The target is the protein component of ribonuclease P from Actinomycetota: MPDTRRRKRGRLSRSAEFERAYRQGRSHSNRHLVVYAFARGTGEEPRLGVSVSRKVGGAVDRNRVKRLLREAYAAEVELVPAGHDVVVVARPSARELAEREGLQGVRAALRELLEKAGSR

The starting binder was an 87-residue minibinder: QGIFSKKIVKLLRKLKRAFKDVENNGATKKTRKKAMKIFEQILKELKKQGTPSAIGLFAMLLFLKKLFEKNPDAEIDFDVDEEEAEQ

The two are predicted to dock like this:
Amino acid sequence: MPDTRRRKRGRLSRSAEFERAYRQGRSHSNRHLVVYAFARGTGEEPRLGVSVSRKVGGAVDRNRVKRLLREAYAAEVELVPAGHDVVVVARPSARELAEREGLQGVRAALRELLEKAGSR
Amino acid sequence: QGIFSKKIVKLLRKLKRAFKDVENNGATKKTRKKAMKIFEQILKELKKQGTPSAIGLFAMLLFLKKLFEKNPDAEIDFDVDEEEAEQ
């Protein structure tokens, strides 16, 4: 492990680490989803954030998409690179995907993007 | 001995409730302002903690904050281990 060597002490050095982690986030997208991955440099389990725009549909549709994304993520979490946290953003077509293909469709769409995140 | 301080865990719970409020009552000026204030408090506390876990969560939450600023009507939810350090 690269010992990050105690950088310059104080707030400035720590602030640069926080900014770097944000700037180095990577994204992968397809028609239905965007996945953002943020490295934190520890082996803790990945954390998940989900964003579902009102453009996806009404409250029932948005709740369904959000629930399916959480289930899909749990099923595919082993593909998340170690030491990363993930944000998944549902694009408007995710409603139709959920309606047409259910959990299996959402899983497939998410898996595609997580595989891209892990291959790097 | 947990991943995050008690203050950070309490603020994360507040943020989740604030997003639930936005979901239930809409992205009004009041609900948006409350969520933004909690975001700012969490980001500040994460910088104070300074651990690798705090750096990672900071990046994710800063991103969620920016998403919220652009699309305040979006429903945002997140799973962060809310397990406090067992005292």
């Amino acid at each position: 492990m690269p010992d990050t060597r105690r950088r310059k002490r104080g707030r400035l050095s720590r602030s640069a680490e926080f900014e770097r982690a944000y700037r180095q986030g990577r994204s992968h997208s397809n028609r239905h989803l965007v996945v953002y991955a943020f490295a934190r440099g520890t082996g803790e389990e990945p954390r998940l954030g989900v964003s579902v725009s009102r453009k996806v549909g009404g409250a029932v549709d948005r709740n369904r998409v959000k629930r399916l994304l959480r289930e899909a993520y749990a099923a595919e979490v082993e593909l998340v690179p170690a030491g990363h946290d993930v944000v998944v953003v549902a694009r408007p077509s995710a409603r139709e995907l959920a309606e047409r293909e259910g959990l299996q469709g959402v899983r497939a769409a998410l898996r595609e993007l997580l595989e891209k995140a892990g291959s790097r | 001995q947990g991943i995050f301080s008690k203050k950070i865990v309490k603020l994360l719970r507040k943020l989740k409730r604030a997003f639930k409020d936005v979901e239930n009552n809409g992205a009004t000026k009041k609900t948006r302002k409350k969520a933004m204030k909690i975001f700012e408090q969490i980001l500040k506390e994460l910088k104070k903690q300074g651990t690798p876990s705090a750096i990672g969560l900071f990046a994710m939450l800063l991103f969620l904050k920016k998403l919220f600023e652009k699309n305040p009507d979006a429903e945002i939810d997140f799973d962060v281990d809310e397990e406090e350090a067992e005292q």

The site had two parts. The binder's third helix lay against a hydrophobic patch formed by target F18, A21, Y22, Y36, F38 and V87. A binder strand paired with the target strand running from L48 to V52, near the basic target residues R54, R62, K66 and R70.

All structures and binding outcomes here were computed, not measured. Each variant was built on the best design so far, called the template, and compared with it. Changes always refer to binder residues.

## Variant 1: K47→A

K47, in the binder's second helix, hydrogen-bonded to target S15 and rested against target F18. With alanine there, the design was predicted to bind more weakly, and the change was dropped. A47 still reached F18 but lost the hydrogen bond. A lone methyl group probably covered the aromatic ring less well.

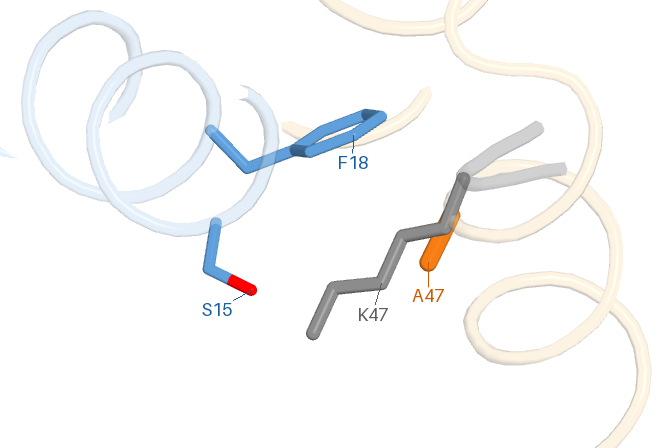
K47→A beside target S15 and F18, with the old side chain gray, the new one orange and target residues blue. The close-ups each come from a single predicted structure, whose polar contacts are dashed; only those that persist from model to model count as bonds in the text.

## Variant 2: K47→E

The same lysine, with its contacts to target S15 and F18, became glutamate. Predicted binding was about the same, so the template stayed. E47 kept the F18 contact without bonding to S15, and binder S53 lost its backbone hydrogen bond to target R47. Side-chain length seemed to matter more at position 47 than charge or the bond to S15.

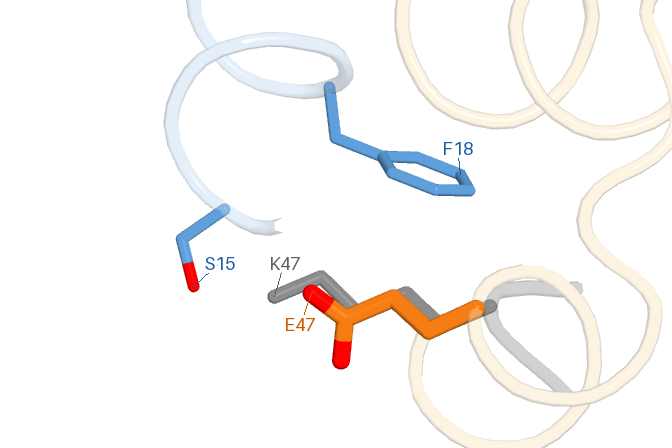
K47→E with target S15 and F18.

## Variant 3: E75→D

E75, on the binder strand, paired backbone to backbone with target V52 and formed salt bridges with target R62 and K66. The aspartate variant was predicted to bind more tightly and became the template. D75 kept these interactions and also nestled against R62 and K66. Being a methylene shorter, it may have held the same charge in a snugger fit.

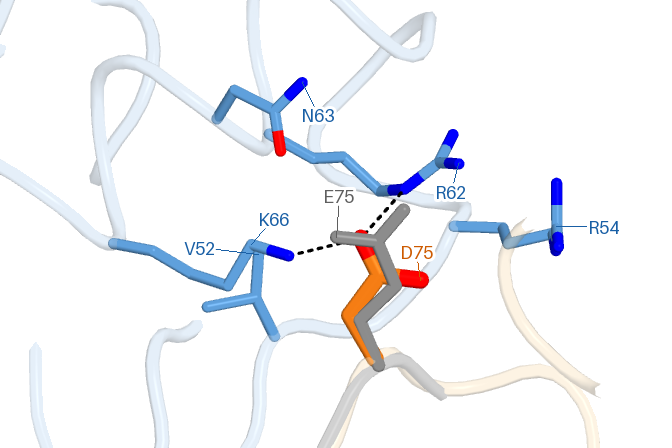
E75→D among target V52, R54, R62, N63 and K66.

## Variant 4: D79→E

In this template, D79, just past the strand, made only backbone hydrogen bonding with target L48. Lengthening it left predicted binding essentially unchanged, and aspartate stayed. E79 kept the pairing and formed a close salt bridge with target R70, while binder S53 gained a hydrogen bond to target R47. These additions brought no evident benefit, perhaps because binder D77 already engaged R70.

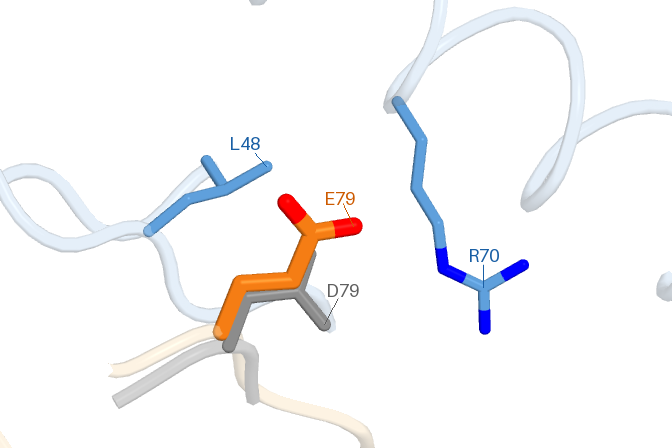
D79→E with target L48 and R70.

## Variant 5: L67→V

L67, in the third helix, only grazed target S51, V87 and V89. By the model, the valine variant was about as likely to bind, and it was not adopted. V67 brushed S51 alone, which suggested that leucine's light hydrophobic contacts had contributed little.

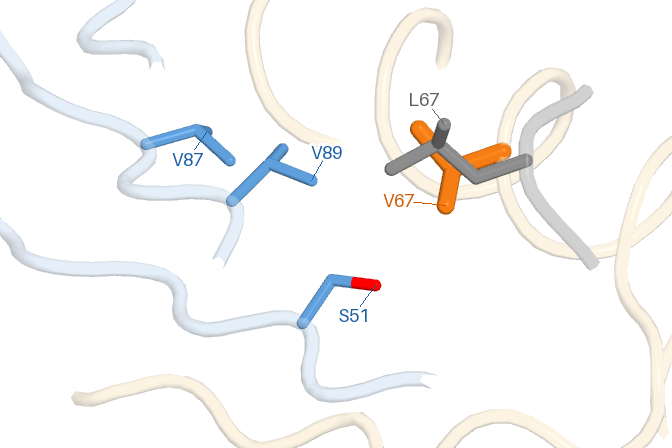
L67→V near target S51, V87 and V89.

## Variant 6: E23→D

E23 reached from the binder's first helix to form a salt bridge with target K66. Shortening it gave a design predicted to bind worse, so glutamate stayed. D23 lay against target R54 and bridged to R54 and R62 instead, and binder S53 gained a hydrogen bond to target R47. The new partners apparently did not make up for K66, which probably required glutamate's reach.

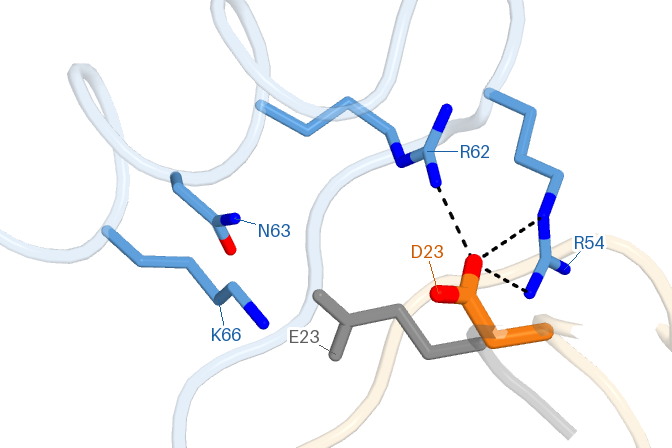
E23→D among target R54, R62, N63 and K66.

## Variant 7: K47→I

In the current template, K47 touched only target F18. Isoleucine made no real difference to predicted binding and was not kept. I47 also leaned on F18, and binder A54 came into contact with the ring. This fitted the idea that the position needed some bulk but no particular charge.

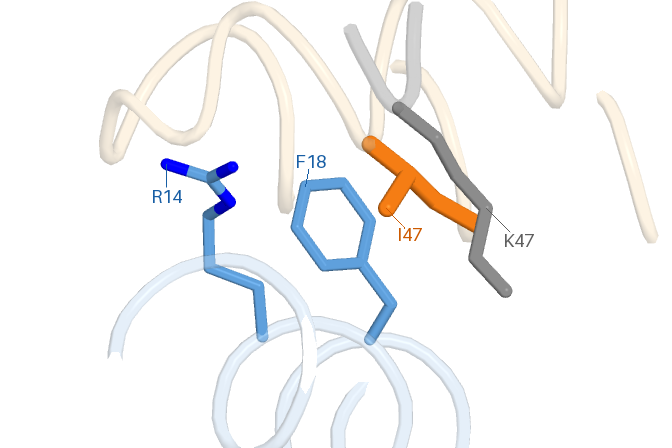
K47→I with target R14 and F18.

## Variant 8: M60→L, A74→G, D77→I

M60, in the third helix, lay against target R47, D85 and V87, and loop residue A74 skimmed target S51, V52 and S53. D77 paired with the backbone of target V50 and formed a salt bridge with target R70. Together, the changes made the design less likely to bind, by the model, and all were discarded.

L60 retained only D85, and G74 stayed in faint contact. I77 kept the pairing and touched V50 and R70 but could not form a salt bridge. Lost charge pairing, poorer helix contact or a more flexible loop could each have been responsible.

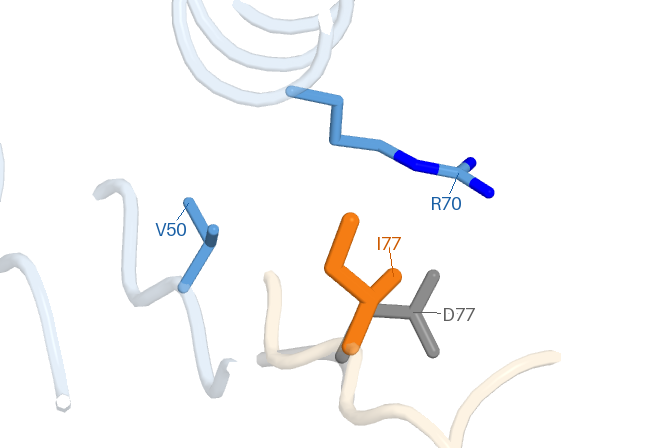
D77→I with target V50 and R70.

## Variant 9: L67→F

L67, with its slight contacts to target S51, V87 and V89, became aromatic. Weaker binding was predicted, and leucine stayed. F67 pressed against S51 and V89, and binder D77 moved against target R70. The added contact did not help, possibly because a rigid ring crowded a space that accepted smaller aliphatic side chains.

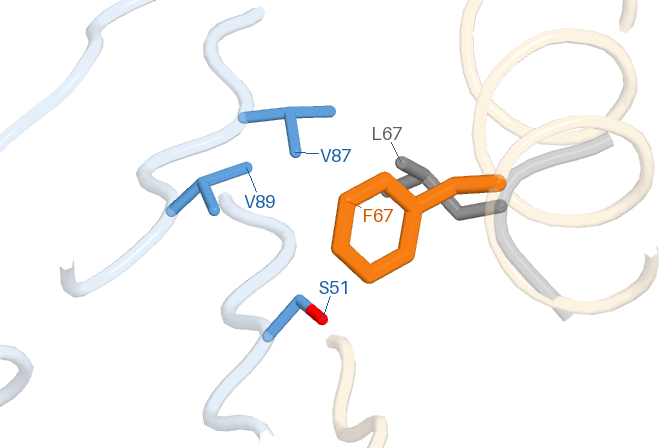
L67→F facing target S51, V87 and V89.

## Variant 10: S53→Q

S53, near the start of the third helix, hydrogen-bonded to target E44. The glutamine variant was predicted to bind about as well, leaving the template in place. Q53 kept that bond and added contact with target T42. This edge of the site seemed to accept either polar side chain.

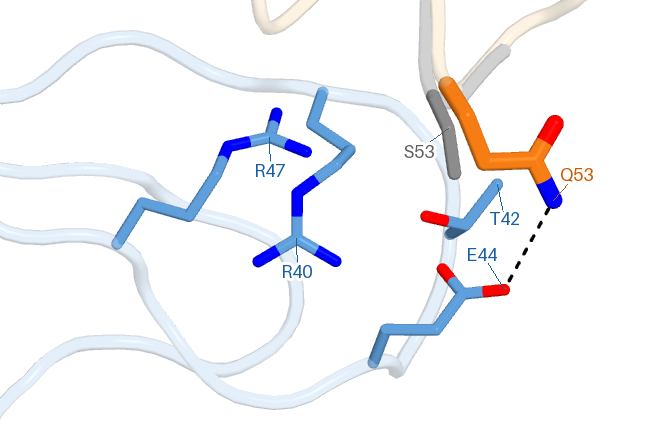
S53→Q among target R40, T42, E44 and R47.

## Variant 11: L46→F, G56→E, D73→Q

L46, in the second helix, brushed target F18, and G56, in the third, lay just within reach of target A39, R40, R47 and D85. Loop residue D73 rested on target R54 and made a backbone hydrogen bond to it. By the model, this variant was far less likely to bind, and it was rejected.

No reliable bound arrangement emerged, so there were no new contacts to read. Glutamate may not have fitted where glycine sat near the target, but the other changes could equally have done the damage.

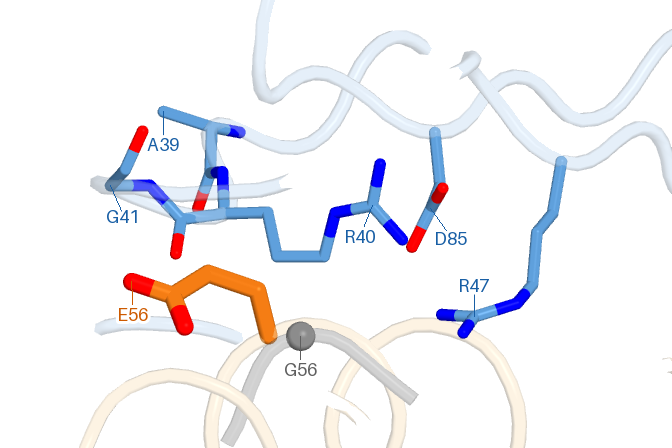
G56→E with target A39, R40, G41, R47 and D85.

## Variant 12: D73→Y

Here D73 changed alone, from its place against target R54. The design was predicted to bind much more weakly and was discarded. Y73 kept both the contact and the backbone bond to R54, but binder E23 lost its salt bridge to target K66, and binder D75 eased away from target R62. Removing a negative charge beside this basic cluster, and adding bulk, may have unsettled the neighboring interactions.

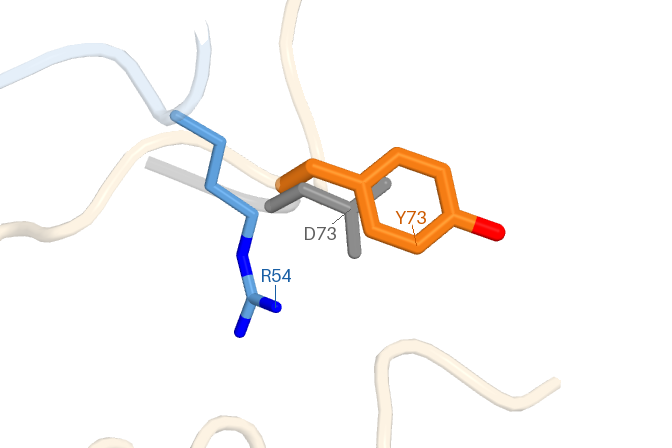
D73→Y beside target R54.

## Variant 13: L57→H, L67→R, D73→A

L57, in the third helix, lay against target R47. L67 grazed target S51, V87 and V89, and D73 held its contact and backbone bond with target R54. Far worse binding was predicted for the combination, and the template stood.

H57 touched target R40 and R47 and hydrogen-bonded to target D85. R67 bonded to S51 and pressed on V89. A73 still touched R54 without the backbone bond, and binder E23 again lost target K66. Losing D73 was a plausible cause, given variant 12, but so was placing arginine against a hydrophobic surface on a basic target.

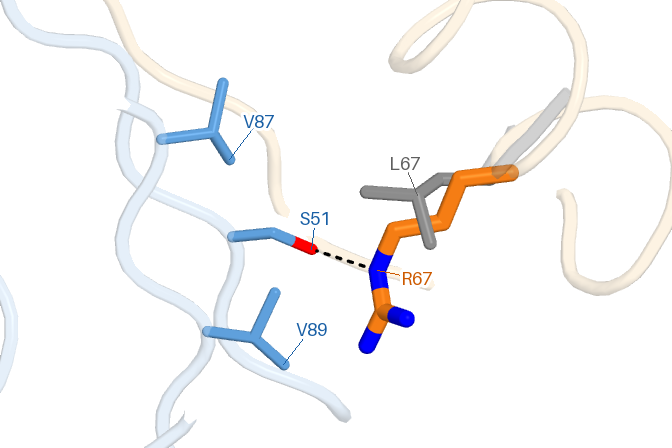
L67→R with target S51, V87 and V89.

## Variant 14: D77→E

D77 paired with the backbone of target V50 and bridged to target R70. With glutamate, the design was predicted to bind better, and it became the template. E77 kept both interactions and also reached target K66, lying against it and forming a salt bridge. The extra methylene probably let one carboxylate serve both basic residues.

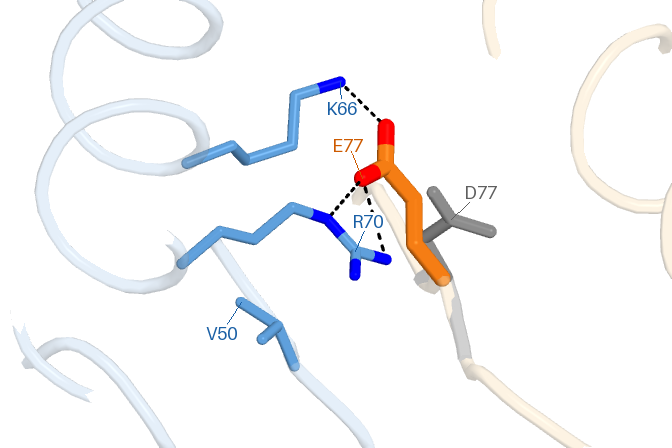
D77→E with target V50, K66 and R70.

## Variant 15: G50→R, F63→L, L67→I

G50, in the loop before the third helix, only skimmed target R14 and F18. F63 sat among target Y22, Y36, F38 and V87, and L67 now lay against target V89. Tighter binding was predicted, and all three changes were carried forward.

R50 rested against R14 despite their like charges. L63 kept phenylalanine's partners, while I67 only lightly touched target S51, V87 and V89. Binder S53 gained a hydrogen bond to target R47, and binder L57 lost contact with that arginine. Slimmer side chains may have seated the helix better, but the contacts gave no clear explanation, and no change could be credited alone.

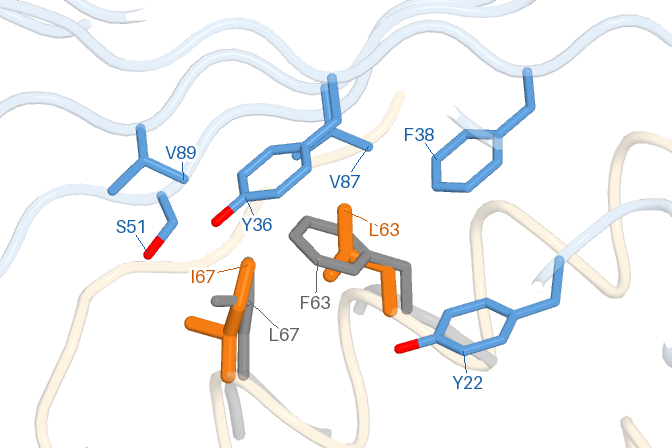
F63→L and L67→I against target Y22, Y36, F38, S51, V87 and V89.

## Variant 16: L64→Y

L64, in the third helix, rested on target V87. Tyrosine made the design much less likely to bind, by the model, so leucine was retained. Y64 touched target G49 and V87 and hydrogen-bonded to the backbone of target V50. Binder M60 gained contact with target D85, while binder S53 lost its hydrogen bond to target R47. The large polar ring probably intruded on the target strand that the binder paired with.

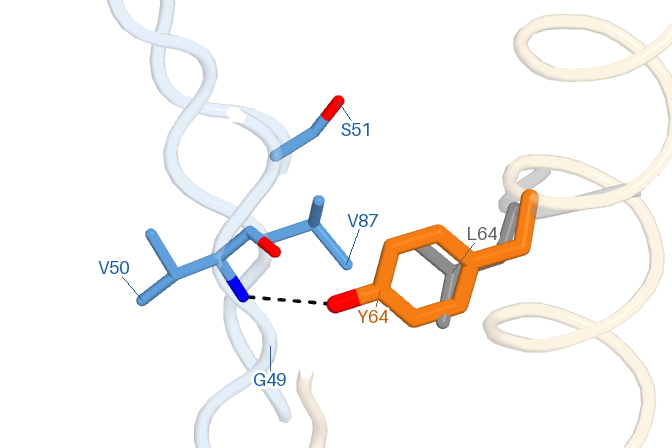
L64→Y among target G49, V50, S51 and V87.

## Variant 17: N71→D, A74→T, D81→P

All three positions lay in loops. N71 and D81 had no consistent target contact, and A74 skimmed target S51, V52 and S53. Predicted binding stayed about level, and the changes were not kept.

D71 hydrogen-bonded to target S53, T74 bonded to S51 and the backbones of V52 and S53, and P81 remained out of contact. Binder D73 now held target R54 by backbone pairing and a salt bridge, and binder L57 regained target R47. The new polar bonds may merely have replaced bonds to water, or the changes may have offset one another.

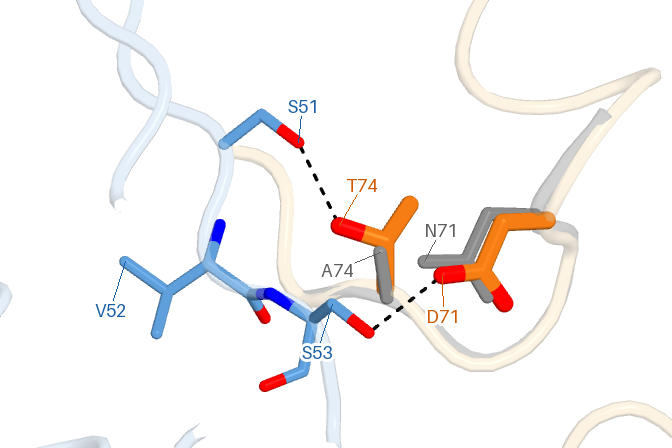
A74→T and N71→D beside target S51, V52 and S53.

## Variant 18: K47→E

In this template, K47 hydrogen-bonded to target S15, lay against target F18 and formed a salt bridge with target E19. Reversing its charge again left the design predicted to bind about as tightly, and lysine stayed. E47 kept only the F18 contact, suggesting that the polar interactions here were dispensable.

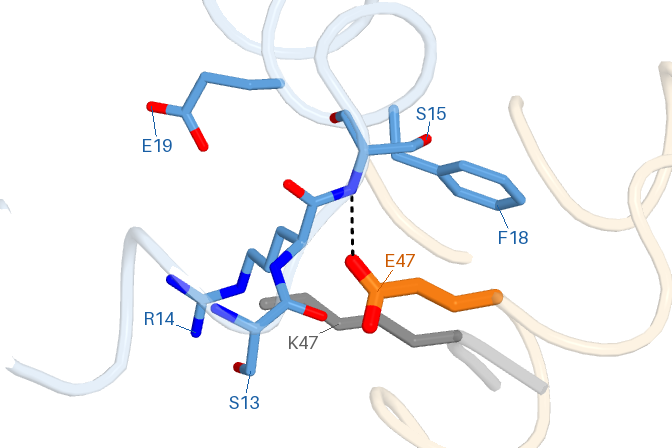
K47→E with target S13, R14, S15, F18 and E19.

## The resulting design

The best design was variant 15, which carried G50→R, F63→L, L67→I, E75→D and D77→E. It was predicted to bind far better than the starting binder, and its interface was modelled with confidence.

Its sequence: QGIFSKKIVKLLRKLKRAFKDVENNGATKKTRKKAMKIFEQILKELKKQRTPSAIGLFAMLLLLKKIFEKNPDADIEFDVDEEEAEQ

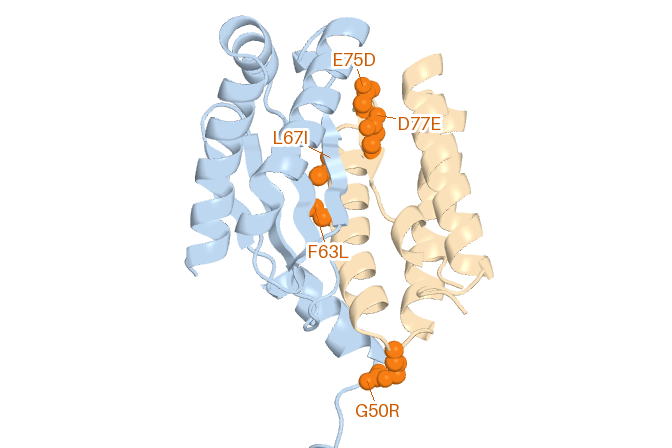
The whole final complex, with the target pale blue, the binder pale orange and side chains that differ from the start as orange spheres.

## What this target wants from a binder

The predictions favored an acidic strand paired with the backbones of target L48, V50 and V52, with each acid matched in length to its partners. Aspartate suited binder position 75, facing target R62 and K66. Glutamate suited position 77, between target K66 and R70, and position 23, reaching K66. Either acid served at 79. Every variant that replaced D73, beside target R54, was predicted to bind far worse, although only tyrosine was tried alone.

On the hydrophobic patch, the modelled interface rested on binder I55, F58, A59, M60, L62, L63 and L64, several of which were never varied. The predictions favored moderate aliphatic side chains at 64 and 67, and enough bulk at 47 to cover target F18, whatever the charge. They argued against tyrosine at 64, phenylalanine at 67 and alanine at 47. Extra hydrogen bonds or salt bridges did not by themselves mean tighter predicted binding, especially when they came with crowding or displaced an existing partner.